A binder for this site has to cover exposed hydrophobic side chains while accommodating the charged and polar groups around them. The target is a CheY chemotaxis protein, or a CheY-like receiver domain, from Pseudomonadota. Binding effects described here, like the structures behind them, come from computation and are not experimental measurements.

Target sequence: MASPAKALNGLRILVVEDNFLAAEVIRVVLEDNGYTVVGPVGRVDDGVRLAEAEALDGAVLDVNLNGDRCFPIAETLRGRGVPFMFLTGYDSSSIPAELRDTQRLGKPILEQQLIDAIGDLLAG

Starting minibinder: MSRLDRLGRRFSDPEDRRRLERNFDESLDALRAAGISEREIDRLIDVYAEDLEAFRELLREIRRAQ

The predicted pose of the binder on its target:
């Protein structure tokens, strides 16, 4: 029996990014690398809802979501044991102490850096 | 018509329009960081406003050609 031609069920990655076009670029990059994207969503409350409700293997969180911080989403994921990484501008100095060891990528995101970072994140 | 005007006319939610306006330069930078030319950016903007799945397919086509 031939293997299915469709993409394998990939690991599920939550994407929280308030920039509409950047979020879609991240989605396409992740999907092309075999991941299933949950979201993208751009608001903290939507991100918390998904972080509470969805089966997730990882997450990519923009720290600044239109002036709000992603940290409630990160705390929810941490409580569930879901690994995550931050996307940052220069304003990363306000990251809470319990989240300071979190993997980070600076914007603008180069695609291979994202894929490498996600791979490192999920390998543990 | 400017890129922002073309993209923004197709957002019905005023809050989404404001977020788009605030983040527009970052959006262009994200596309440029992905290796997308200015001409390709114009095509993507027009398609995005009409059909998000078509946008995703065009973006995949552009990436494969790189």
């Amino acid at each position: 029996m031939a293997s299915p031609a469709k993409a394998l069920n990939g690991l599920r990655i939550l994407v929280v990014e308030d920039n509409f076009l950047a979020a879609e670029v991240i989605r396409v990059v992740l999907e092309d690398n075999g991941y299933t994207v949950v979201g993208p969503v751009g608001r903290v409350d939507d991100g918390v809802r998904l972080a509470e409700a969805e089966a997730l293997d990882g997450a990519v969180l923009d720290v600044n979501l239109n002036g709000d911080r992603c940290f409630p989403i990160a705390e929810t994921l941490r409580g569930r044991g879901v690994p995550f990484m931050f996307l940052t501008g220069y304003d990363s100095s306000s990251i809470p102490a319990e989240l300071r060891d979190t993997q980070r990528l600076g914007k603008p995101i180069l695609e291979q850096q994202l894929i490498d970072a996600i791979g490192d994140l999920l390998a543990g | 018509m400017s890129r922002l005007d073309r993209l923004g006319r197709r957002f019905s939610d005023p809050e989404d329009r404001r977020r788009l306006e605030r983040n527009f330069d970052e959006s262009l930078d994200a596309l440029r960081a992905a290796g997308i030319s200015e001409r390709e950016i114009d095509r993507l903007i027009d398609v995005y406003a009409e059909d998000l799945e078509a946008f995703r397919e065009l973006l995949r086509e552009i990436r494969r050609a790189q």

On the target, a helical stretch presents the nonpolar F20, L21, A22, V25, V28 and V29 alongside the charged E24, R27, E31 and D32. Nearby lie E17, D18, N19, R43, D62, N66, K107, P108 and E111. The binder meets this surface mainly through its second and fourth helices. Each step makes two replacements in the parent sequence, meaning the best design so far, so an outcome belongs to the pair.

## Step 1: E15R and R22K

Together, E15R and R22K are predicted to be harmless, with no real gain. Both sit in the binder's second helix. R22 forms a hydrogen bond with target N66, which the lysine only grazes, while the new R15 brings positive charge near target R43. Neither change looks attractive, so the tie suggests that this edge of the interface has some tolerance. The parent sequence stays.

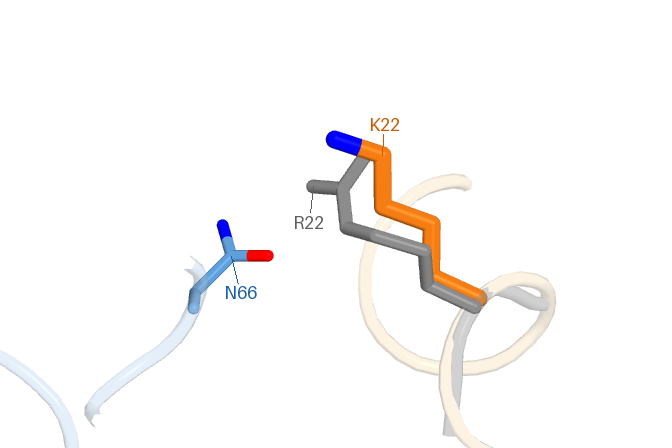
R22K beside target N66, with the old side chain in gray, the new one in orange and the target in blue. Dashes in these pictures mark polar contacts in a single prediction; the text goes by what most predictions agree on, which may be fewer bonds.

## Step 2: D5E and A34L

The design with D5E and A34L scores above the parent sequence. Position 5, in the first helix, has no lasting target contact with either acid. In the second helix, A34 also lacks one, but leucine reaches target V25. Binder L31 now meets that valine too, and binder R19 gains a hydrogen bond to the backbone of target D18. Better burial of the nonpolar V25 is a plausible reason for the gain. Both replacements are carried forward.

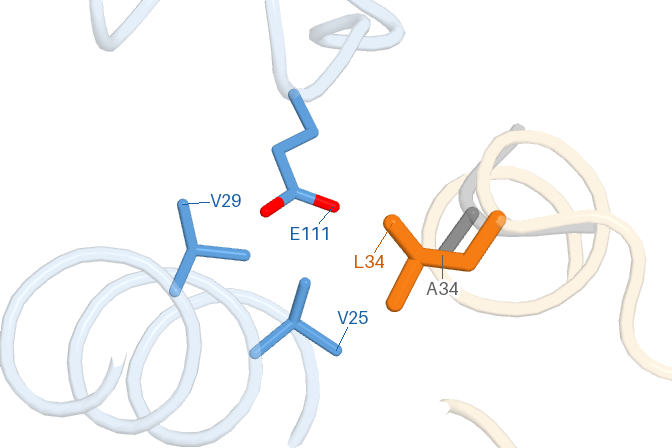
A34L with target V25, V29 and E111.

## Step 3: N23H and E40D

N23H with E40D leaves the score about level. In the second helix, N23 hydrogen-bonds to target D18 and has a backbone hydrogen bond with target N19. Histidine keeps the first bond and loses the second, but rests against both residues, which may compensate. Position 40, in the third helix, stays clear of the target. Neither replacement is kept.

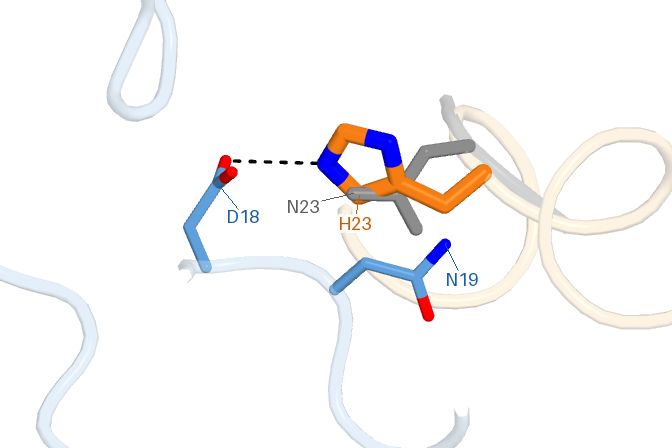
N23H with target D18 and N19.

## Step 4: D16M and D29R

Combining D16M with D29R is expected to reduce affinity. In the second helix, methionine lies against target F20 as the aspartate does, and position 29 only brushes target P108 with either charge. These contacts do not explain the loss. The visible cost is in the fourth helix, where binder R56, L59 and R60 lose their packing against target V28, V25 and D32, respectively. The pair is dropped.

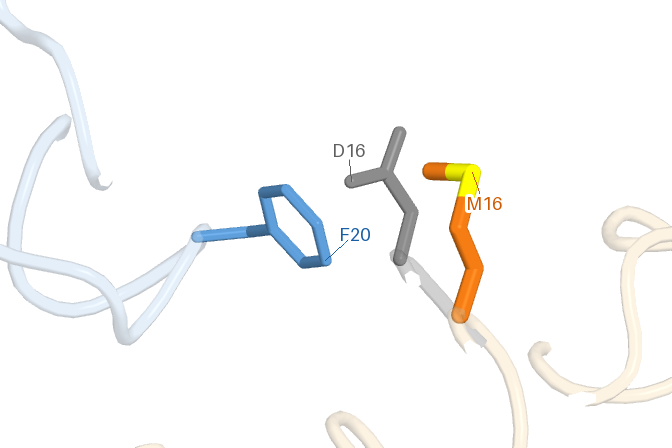
D16M beside target F20.

## Step 5: R22Y and L31V

R22Y and L31V give a design that is far inferior by the score. Tyrosine leans on target N66 without the arginine's hydrogen bond, and the shorter V31 contacts target L21 instead of V25. Binder R19 also loses its bond to the target D18 backbone. Since lysine at 22 is tolerated in step 1, the missing N66 bond is unlikely to be the whole cause. The bulky ring, poorer coverage of V25 or valine's weaker helix preference could each contribute. The parent sequence is retained.

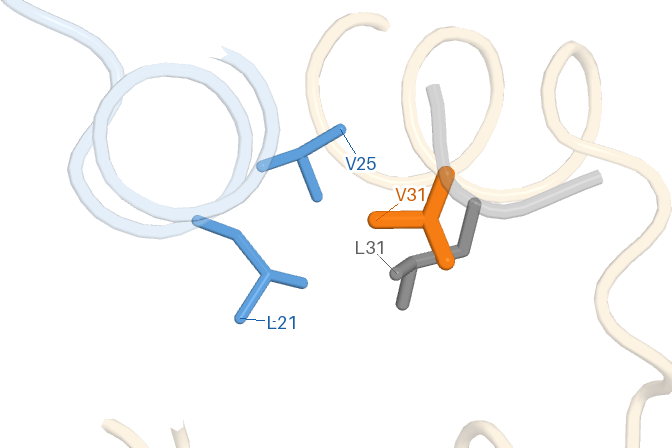
L31V with target L21 and V25.

## Step 6: G8A and R63K

The pair G8A and R63K is predicted to be helpful. Position 8 makes no persistent target contact, though alanine generally stabilizes a helix better than glycine and may steady the first helix. In the fourth helix, lysine preserves the arginine's salt bridges with target D32 and E111. Binder N23 also adds a hydrogen bond to target N19. The source of the gain is uncertain, but either basic residue can serve this acidic patch. This design becomes the parent sequence.

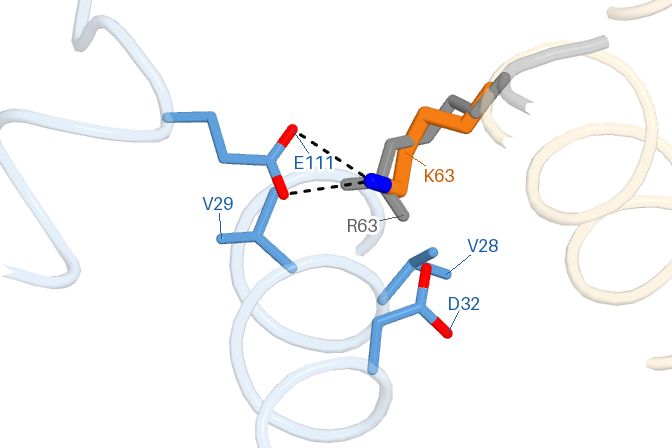
R63K with target V28, V29, D32 and E111.

## Step 7: S27G and L52A

Introducing S27G and L52A is expected to enhance affinity. Both remove contacts: glycine gives up the serine's hydrogen bond to target N19 and its packing against target L21, and alanine in the fourth helix scarcely reaches target E24, which the leucine contacts. Meanwhile binder F24 and I45 come against L21 in place of binder Y48, and binder R22 adds packing against target N66. Smaller side chains may let the surrounding residues settle more snugly around L21. Both replacements are kept.

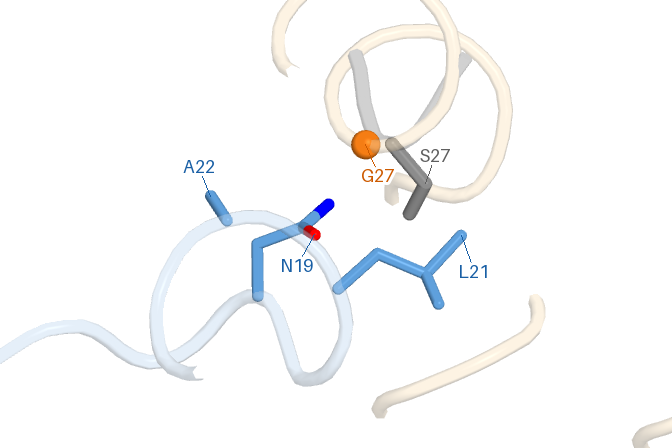
S27G with target N19, L21 and A22.

## Step 8: L20K and E26R

With L20K and E26R, both in the second helix, the design scores below the parent sequence. Binder E26 sits near the target acids E17 and D62, so reversing its charge might seem sensible. However, it also forms a salt bridge with target K107, and the arginine loses that bridge while only skimming target N19. K20 still touches target F20 but puts a charge beside the ring, and binder D16 and R19 lose contact with it. Either change could be costly, and neither is kept.

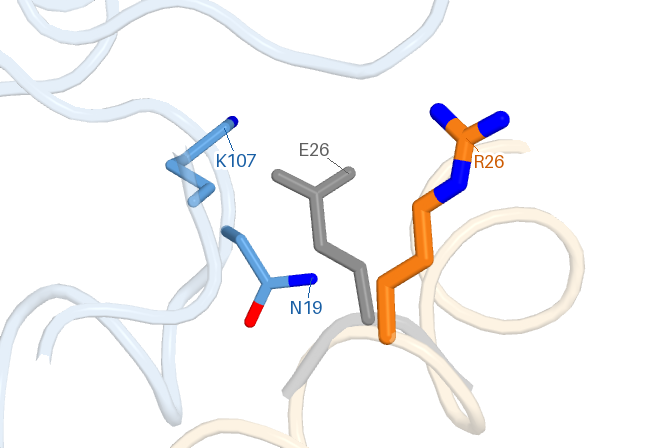
E26R with target N19 and K107.

## Step 9: R19L and A52I

R19L plus A52I is predicted to be harmless, scoring about the same as the parent sequence. In the second helix, leucine cannot make the arginine's hydrogen bond to the target D18 backbone, but it still lies against D18 and F20 and also reaches target N66. Isoleucine restores packing against target E24, and binder Y48 again displaces I45 at target L21. Added packing may offset the lost polar contacts, which include the bond from binder N23 to D18. The parent sequence is unchanged.

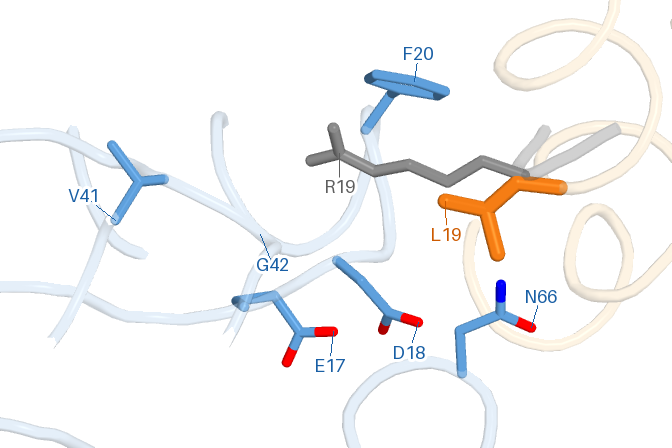
R19L with target residues including D18, F20 and N66.

## Step 10: F24Y and G27S

F24Y combined with G27S is predicted to be harmful. The returning serine recovers its hydrogen bond to target N19 and its contact with target L21, but binder N23 loses a hydrogen bond to N19. Tyrosine at 24, also in the second helix, fails to hold the phenylalanine's contact with L21, and binder I45 gives way there to Y48. This largely undoes the arrangement from step 7, perhaps because the space has little room for extra hydroxyl groups. Both replacements are discarded.

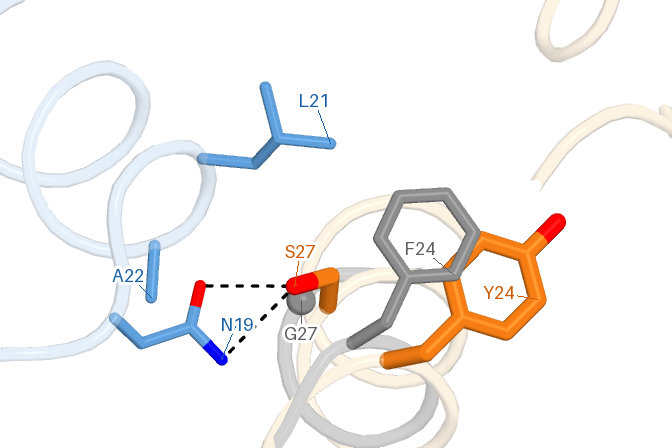
G27S and F24Y with target N19, L21 and A22.

## Step 11: R19F and A30W

The R19F and A30W variant is inferior by the score. In the second helix, A30 touches only target A22, whereas tryptophan also spreads across target V25, I26, L87, K107, P108 and I109. Phenylalanine at 19 abandons target D18 and F20 and contacts only N66. The tryptophan may crowd the interface, or its benefit may be outweighed by the losses at 19; this step cannot tell which. The pair is not carried forward.

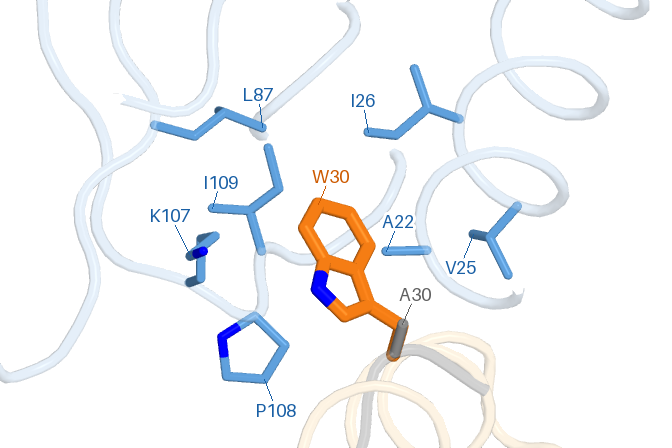
A30W with target A22, V25, I26, L87, K107, P108 and I109.

## Step 12: N23Q and L34A

N23Q together with L34A scores far below the parent sequence. The longer glutamine keeps the bond to target D18 and the backbone bond with target N19, but loses the other N19 hydrogen bond. Alanine at 34 withdraws almost entirely from target V25, and binder K63 loses its salt bridge with target D32. Read alongside step 2, this supports a role for leucine in covering V25, although the glutamine may share the blame. The parent sequence stands.

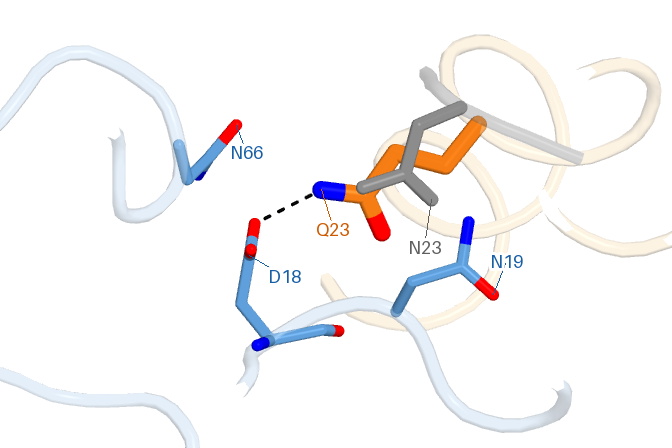
N23Q with target D18, N19 and N66.

## Step 13: R19L and R56W

Pairing R19L with R56W is expected to reduce affinity. In the fourth helix, R56 lies along target E24, R27 and V28 and forms a salt bridge with E24, despite the nearby positive charge of R27. Tryptophan rests on R27, V28 and E31 and forfeits the bridge. L19 again lacks the bond to the target D18 backbone, and this time it leaves target F20, as do binder D16 and L20. Because R19L is tolerated with a different partner in step 9, suspicion leans toward the tryptophan. Neither is kept.

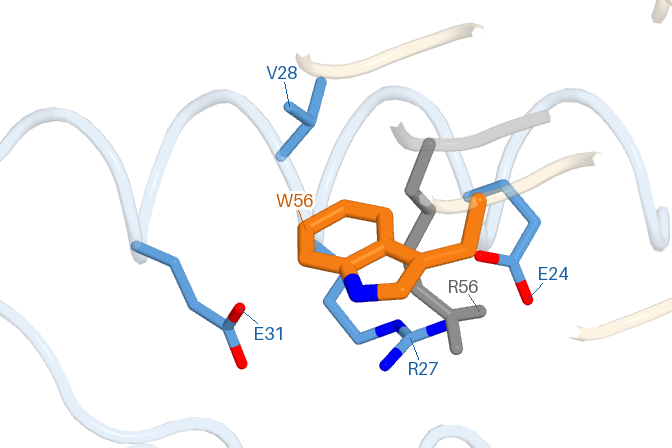
R56W with target E24, R27, V28 and E31.

## Step 14: L31P and R56E

L31P with R56E is predicted to be very harmful. Glutamate trades the salt bridge with target E24 for one with target R27, but comes close to the like charge of target E31. Proline still touches target V25, yet it lacks a backbone amide hydrogen and is likely to distort the second helix. Consistent with that, binder F11 and D16 lose contact with target F20. The proline makes the charge reversal hard to judge, and the pair is dropped.

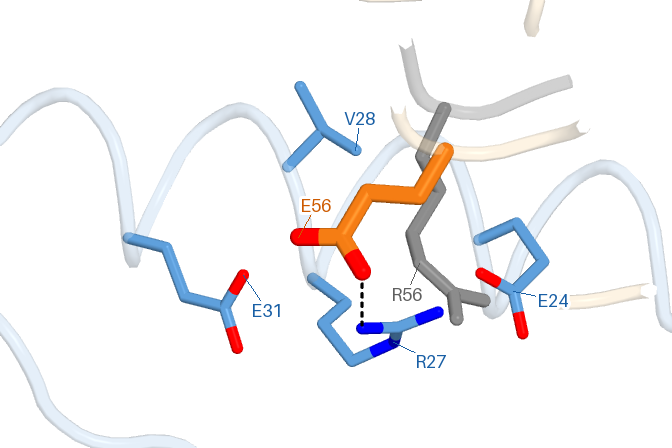
R56E with target E24, R27, V28 and E31.

## Step 15: G27Q and R56F

A large drop in predicted affinity follows G27Q and R56F. Glutamine packs against target N19 and L21 and hydrogen-bonds to the backbone of target F20 and L21, but binder R19 and N23 both lose their bonds to target D18. The larger residue may be wedging its neighbors out of place. Phenylalanine keeps contact with target R27 and V28 while losing E24 and its salt bridge. The parent sequence remains.

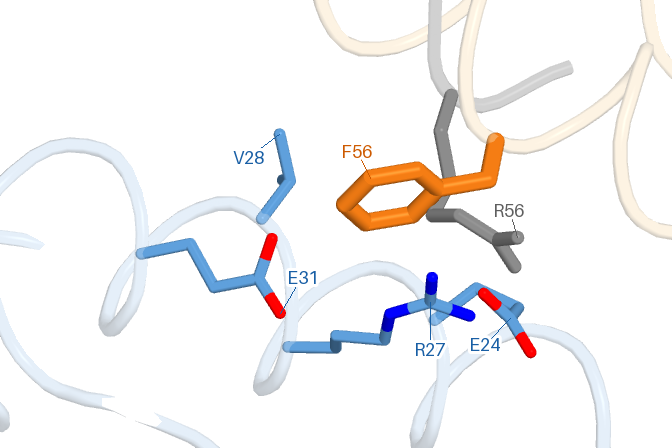
R56F with target E24, R27, V28 and E31.

## Step 16: R22F and R56M

By the score, R22F with R56M is markedly inferior. Phenylalanine makes almost no contact with target N66, where the arginine both packs and hydrogen-bonds. Methionine follows R56 along target E24, R27 and V28, so it preserves the packing but lacks the charge. Every replacement tried at 56 loses the E24 salt bridge and scores lower, which suggests that the bridge matters, though each comes with another change. This pair is not kept.

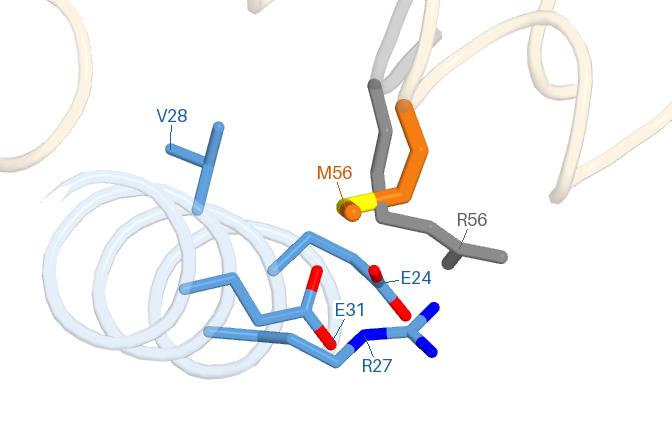
R56M with target E24, R27, V28 and E31.

## The best design and what the target favors

The best design is the one from step 7, carrying D5E, G8A, S27G, A34L, L52A and R63K. It scores far above the starting sequence, and its interface is predicted with confidence.

Final sequence: MSRLERLARRFSDPEDRRRLERNFDEGLDALRALGISEREIDRLIDVYAEDAEAFRELLREIKRAQ

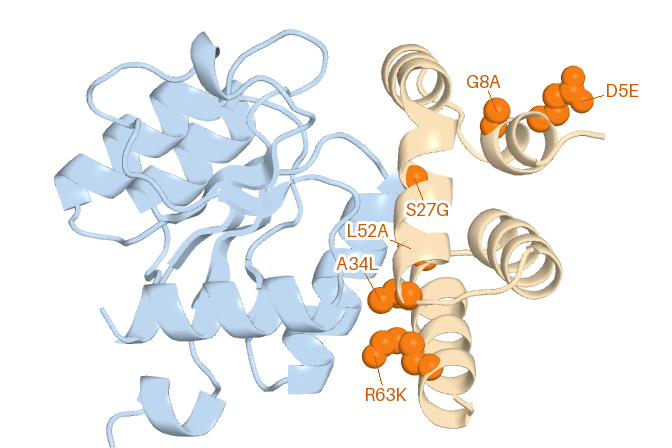
The final complex, with the target in pale blue, the binder in pale orange and side chains that differ from the start as orange spheres.

The predictions favor a close-fitting hydrophobic center. Binder L31, L34 and L59 cover target V25, while binder L7, F24, I45 and F55 surround target L21, and binder F11 and L20 help cover target F20. Glycine at binder position 27 appears to leave room for this packing. Position 52 is more permissive, and either alanine or isoleucine can be accommodated.

Around that center, the predictions favor matched polar partners. Basic binder residues face the target's acids: R56 pairs with E24, R60 with E31 and D32, and K63 with D32 and E111. Binder E26 pairs with target K107, and asparagine at binder position 23 bonds to target D18 and N19, with histidine also tolerated. A long basic side chain suits binder position 22, beside target N66.

Designs fare worse in the predictions when they shorten the leucines at 31 or 34, put proline in the second helix, enlarge position 27, reverse the charge at 26, remove the positive charge at 56, or place aromatic rings at 19, 22 or 30. Each of these cautions rests on paired replacements, so none is established for a single residue.